Student: The target is a DUF2190 family protein from Rhodospirillales. Where does this minibinder sit on it?

Target sequence: MRNCIRPDARSIPMLVPYAGGILSGQGMLVGAFFGVAASDAAQNASVECETRGEFELTKEPALAITQGARVFWDNTNRRITTTATGNYQVGLCTVAALAADATVRVMLARVPASGA

Starting binder: NSEEEALRSYSKEGLIKRVRKSISRIMRKLRRYMRRMRRARKAGDEKTFNMYFSNFMLQMKWLMVYLRLLIRAYLA

Predicted structure:
Amino acid sequence: MRNCIRPDARSIPMLVPYAGGILSGQGMLVGAFFGVAASDAAQNASVECETRGEFELTKEPALAITQGARVFWDNTNRRITTTATGNYQVGLCTVAALAADATVRVMLARVPASGA
Amino acid sequence: NSEEEALRSYSKEGLIKRVRKSISRIMRKLRRYMRRMRRARKAGDEKTFNMYFSNFMLQMKWLMVYLRLLIRAYLA
């Protein structure tokens, strides 16, 4: 198909918005577009970001998250939360995370939805 | 609040164990970032140094939160 740029679109280049750049494996939000950086990149550089798959991401401290819970990206603190207001839903929790855990496993949603 | 819920949800010993595990994970990241910064400085790679320094400071922010939780768990 001549107008297909990226079949399946699992990996999409995104411009890094953060002043401190991005490191491989970190979550990144640009508008409503969420991905996990495949490599390191400085602010305003393009980095390939995974848009599908299951990833271990930084979790809001002291927050227990059950399997199947909807999870949102808190772009201010650059971490996963269950607080919907002001955040985009980026996926579902795949393995329950205890309140004291630093990370949570997330299966990325195909298209992030506004929280509330 | 979420810290109070965490304190209520665990035995004292169980909470301390889980918090220490999370601190250890963060400490491993901090050590790795330090190594990356030293390597970047030696190579004259200022951009890489600054990226790892910024992320080191972010991890320090998280570390402080978990240290506070640990202290509260010991005092519970």

Tutor: On a surface of strands and loops, including target L23, D40, P61 and the stretch from L98 to T103. All structures and binding effects here come from evaluating computer-modelled interfaces, not from measurement. Each candidate makes swaps in the reference, the best binder so far, and is compared with it.

Student: W to L at position 62: good idea or bad idea for binding?

Tutor: Good idea; predicted affinity rises, and this becomes the reference. In the binder's third helix, W62 lay against target T58, P61, N77 and R79, while leucine only grazes T58 and P61. Binder S2 also loses target A62, and binder K61 its hydrogen bond to target N77. These losses don't explain the gain, though the large ring may have fitted awkwardly.

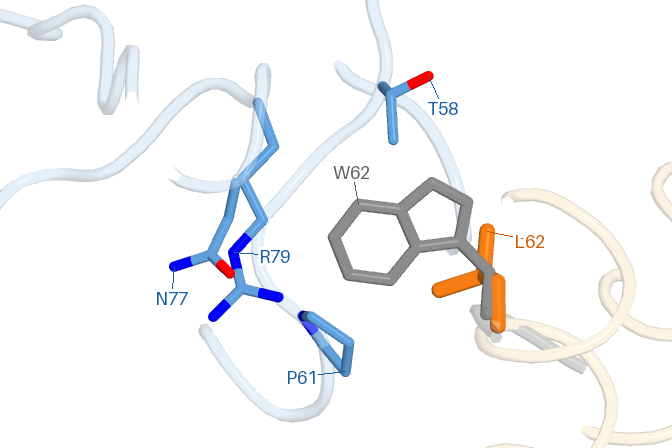
W to L at position 62, with the old side chain gray, the new one orange, and target T58, P61, N77 and R79 blue. In every panel, a dashed line is a polar contact in that particular model; the description keeps to bonds found in a majority of the models.

Student: What do A to I at position 6 and S to Q at position 54 do to binding?

Tutor: They are predicted to weaken it greatly. Binder A6 brushed target A62 and A99, and binder S54 brushed target G20. Larger side chains may not fit, but the candidate cannot be placed reliably, so the cause is uncertain.

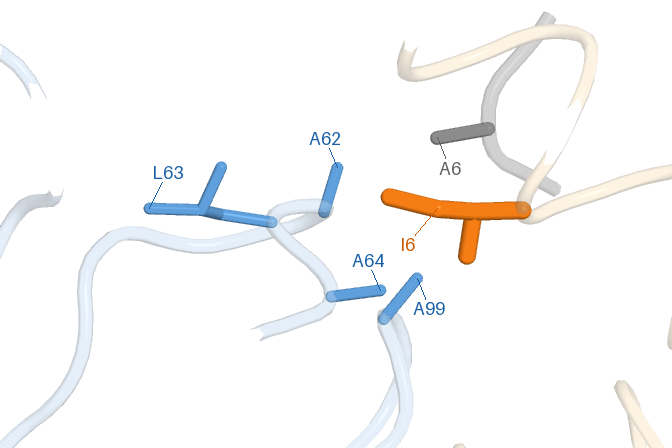
A to I at position 6, overlaid on the reference pose near target A62, L63, A64 and A99.

Student: Can you tell me whether A to S at position 6 with L to G at position 7 damages the interface?

Tutor: No, binding is expected to hold. These first-helix residues give up only glancing contacts with target A62 and A99.

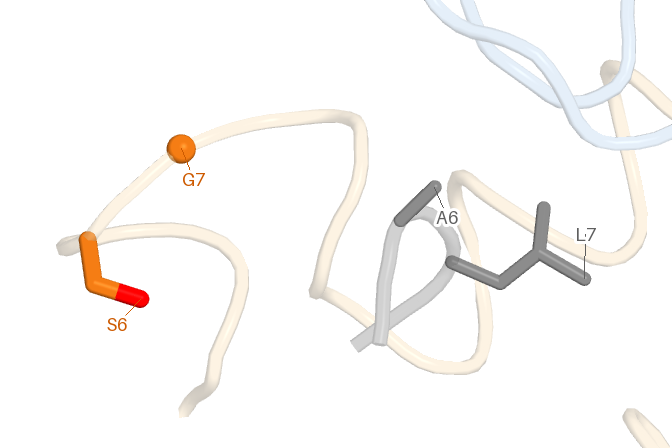
A to S at position 6 and L to G at position 7, with the old binder overlaid on the new pose.

Student: Suppose Y to L at position 74 were introduced. What would happen?

Tutor: Little change in predicted binding. Neither side chain at this third-helix position keeps contact with the target.

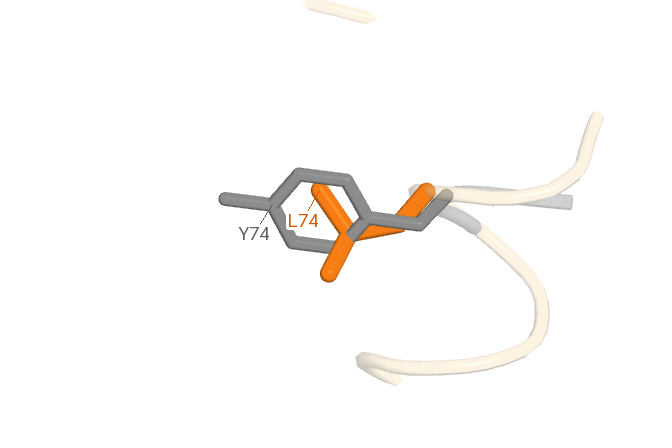
Y to L at position 74.

Student: L to Y at position 7 with N to E at position 55: good idea or bad?

Tutor: Bad idea; predicted binding drops sharply. Position 7 loses its light touch on target A99. Binder E55, like the asparagine, meets target L23 and hydrogen-bonds to Q26, and it adds a salt bridge to target R78. Burying a charge beside leucine may cost more than that bridge returns, but either swap could be responsible.

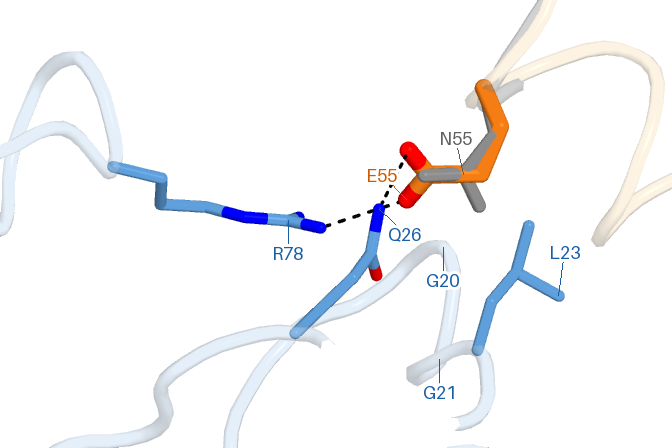
N to E at position 55, with target G20, G21, L23, Q26 and R78.

Student: What does L to R at position 58 do?

Tutor: It strengthens modelled binding and is carried forward. Leucine hardly reached target R78 from the third helix. Arginine lies along it and hydrogen-bonds to the backbone of target N77, which apparently outweighs bringing two positive charges together.

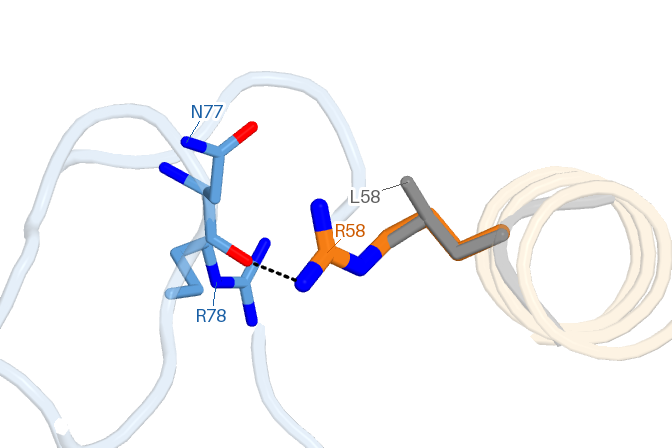
L to R at position 58, with target N77 and R78.

Student: Does R to K at position 72 damage the interface?

Tutor: No, predicted binding holds. The swap preserves the charge, and neither residue steadily engages the target.

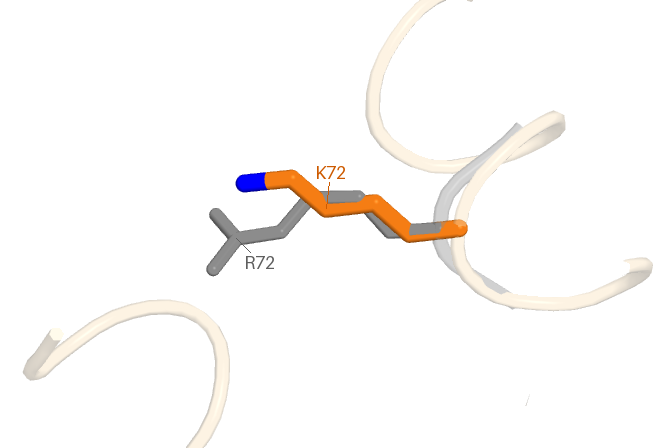
R to K at position 72.

Student: Suppose the binder had Y to S at position 52. What then?

Tutor: Binding is expected to weaken greatly. From the third helix, tyrosine covered target L23 and hydrogen-bonded to D40; serine seems too short for either job. Binder R58 also loses its bond to target N77. New contacts, binder L7 with target A99 and binder R36 with target D40, don't compensate.

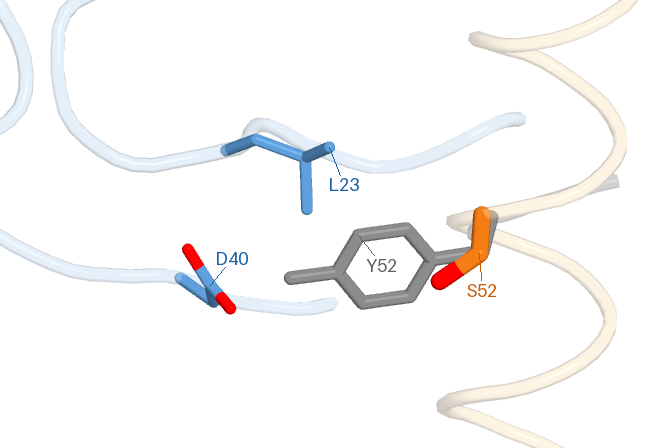
Y to S at position 52, with target L23 and D40.

Student: F to Y at position 56: good idea or bad?

Tutor: Neither, really. Computed binding holds steady. With or without the hydroxyl, this third-helix ring has no lasting target contact.

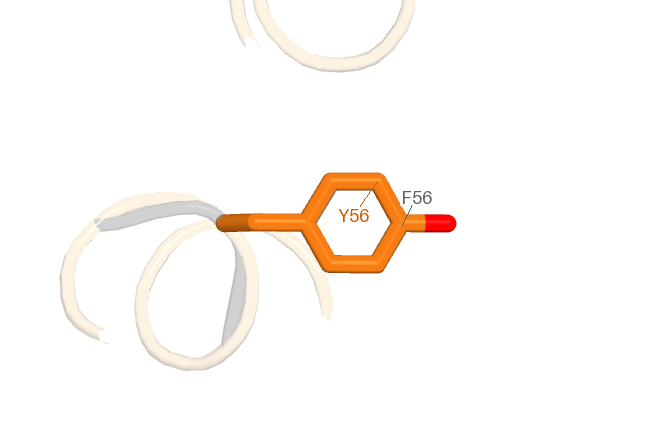
F to Y at position 56.

Student: What do V to R at position 19 and Y to N at position 66 do?

Tutor: They weaken predicted binding severely. Binder Y66 rested on target P61 and A102 and hydrogen-bonded to the D101 backbone; asparagine does none of this. Binder R19 presses closer to target A100, while target A62 trades binder E3 for L69. Losing the tyrosine is the likelier cause, though it isn't isolated.

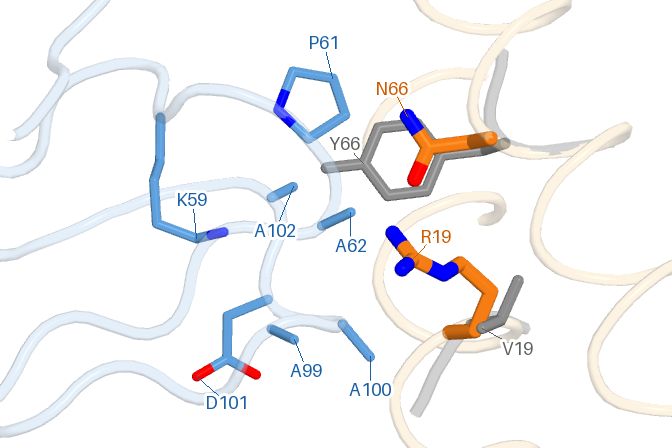
V to R at position 19 and Y to N at position 66, near target P61, A62, A100, D101 and A102.

Student: Can you tell me whether R to K at position 58 harms the interface?

Tutor: Yes, predicted binding suffers badly. No dependable bound arrangement emerges, so lysine's contacts are unknown. Since the charge is unchanged, arginine's flat, hydrogen-bonding tip may be what suits target N77 and R78.

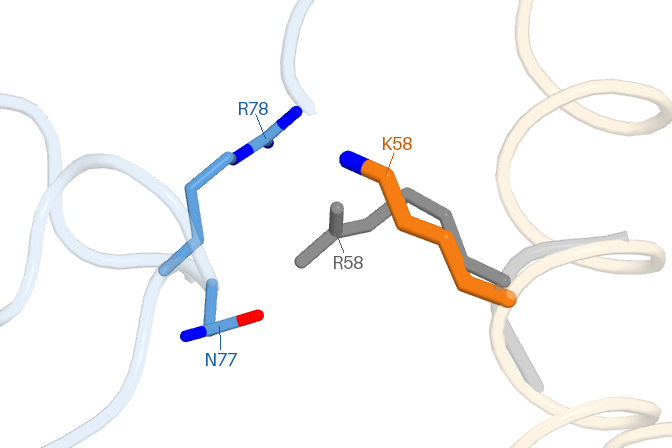
R to K at position 58, overlaid on the reference pose beside target N77 and R78.

Student: Suppose R to L at position 18 were introduced. What would happen?

Tutor: Modelled binding would fall steeply. This second-helix residue still touches target L98 but loses its salt bridge to D101, and binder M51 leaves target G21. A greasy side chain may be a poor neighbour for that aspartate.

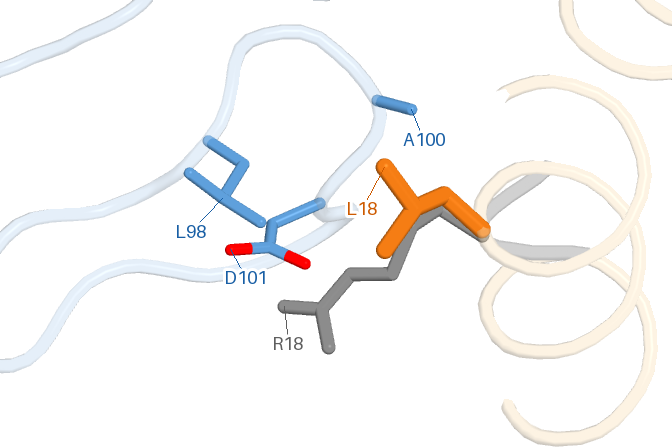
R to L at position 18, with target L98, A100 and D101.

Student: Y to W at position 52: good idea or bad?

Tutor: Bad idea; predicted binding drops. Tryptophan still covers target L23 but lacks the hydrogen bond to D40, and binder M51 again leaves target G21. The loss is milder than with serine, suggesting that ring and hydroxyl both matter.

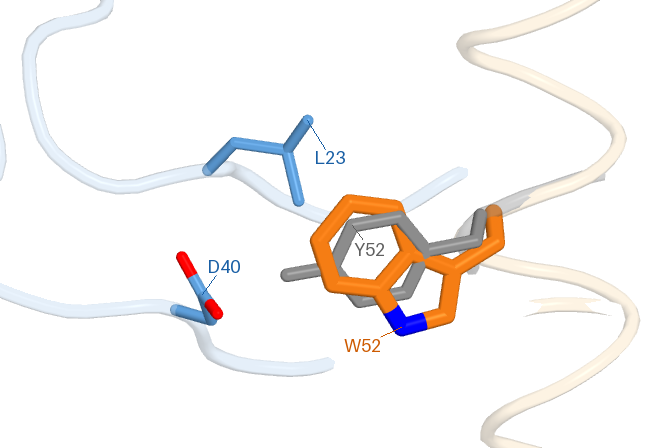
Y to W at position 52, with target L23 and D40.

Student: What do R to G at position 18 and V to E at position 65 do?

Tutor: They strengthen predicted binding, and both enter the reference. Binder E65 keeps valine's contact with target P61 and adds a salt bridge to R79, while binder L62 and L69 settle against target P61 and A62, respectively. Glycine gives up target L98 and D101, merely skimming A100. The new bridge plausibly helps, but neither swap can be credited alone.

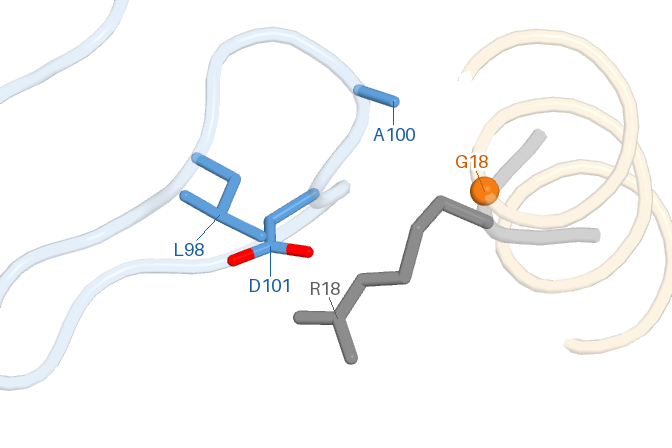
R to G at position 18, with target L98, A100 and D101.

Student: Does G to M at position 18 damage the interface?

Tutor: Yes, binding is expected to suffer. Methionine reaches target L98, which glycine could not, yet offers D101 no partner. As with leucine, hydrophobic bulk seems unwelcome here.

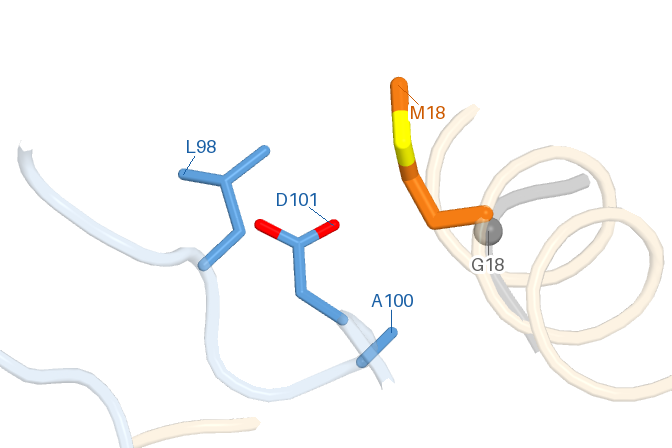
G to M at position 18, with target L98, A100 and D101.

Student: Suppose a candidate had Y to G at position 10 and V to W at position 19. What then?

Tutor: Little change in computed binding. The binder's loop loses the hydrogen bond from Y10 to the backbone of target A99. Tryptophan extends valine's contact with target A100 to A62 and A99. The effects may cancel, or both may be small.

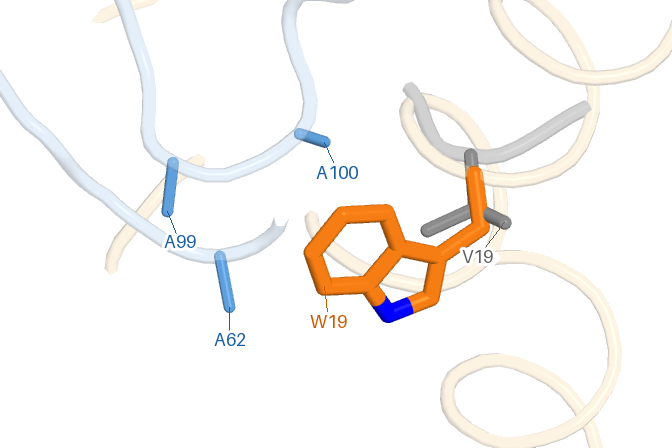
V to W at position 19, with target A62, A99 and A100.

Student: N to S at position 55 with K to N at position 61: good idea or bad?

Tutor: Neither; predicted binding stays level. Serine retains the contact with target L23 and the hydrogen bond to Q26, and position 61 loses only a faint touch on target N77. Among other shifts, binder R58 gains a hydrogen bond to the backbone of target T76, and binder M51 leaves target G21.

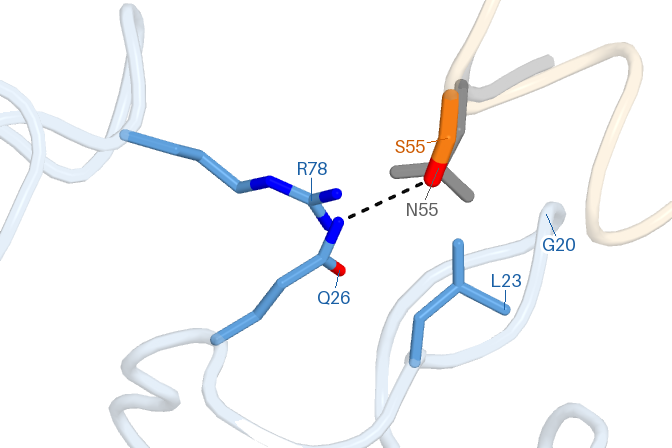
N to S at position 55, with target G20, L23, Q26 and R78.

Student: Which design is best overall?

Tutor: The one carrying W to L at position 62, L to R at position 58, R to G at position 18 and V to E at position 65. Its predicted binding is far better than the starting design's, and its interface is modelled with confidence.

Final binder: NSEEEALRSYSKEGLIKGVRKSISRIMRKLRRYMRRMRRARKAGDEKTFNMYFSNFMRQMKLLMEYLRLLIRAYLA

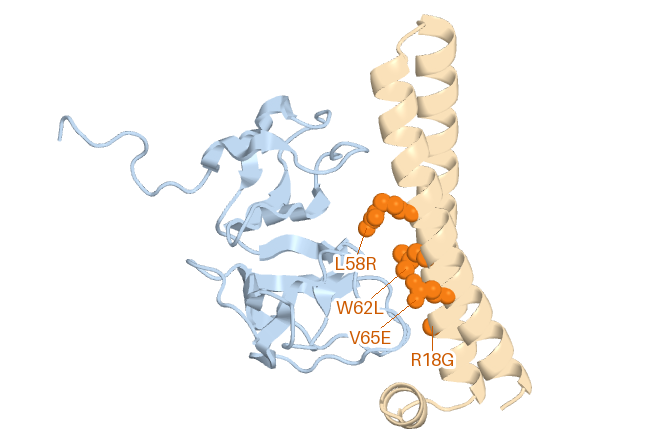
The final complex, with the target pale blue, the binder pale orange, and side chains that differ from the start as orange spheres.

Student: So what does this target want from a binder?

Tutor: The predictions favor an interface carried mainly by the third helix. Binder position 52 does best with tyrosine, offering a ring to target L23 and a hydroxyl to D40. Position 58 favors arginine against target N77 and R78, and position 62 prefers leucine to tryptophan. Paired swaps, which are weaker evidence, support glutamate at 65 facing target R79, tyrosine at 66 against target P61 and A102, and a neutral polar residue at 55 for target Q26.

In the second helix, binder S22 hydrogen-bonds to the target backbone at A100 and A102, and binder R25 pairs with target E56, though no swap tests either. Binder positions 56, 72 and 74 lie off the interface and tolerate the swaps tried.

The predictions argue against serine or tryptophan at 52, lysine at 58, leucine or methionine at 18, and enlarging 6 and 54 together. They favor side chains that match their target neighbours in shape and polarity over those that simply add contact.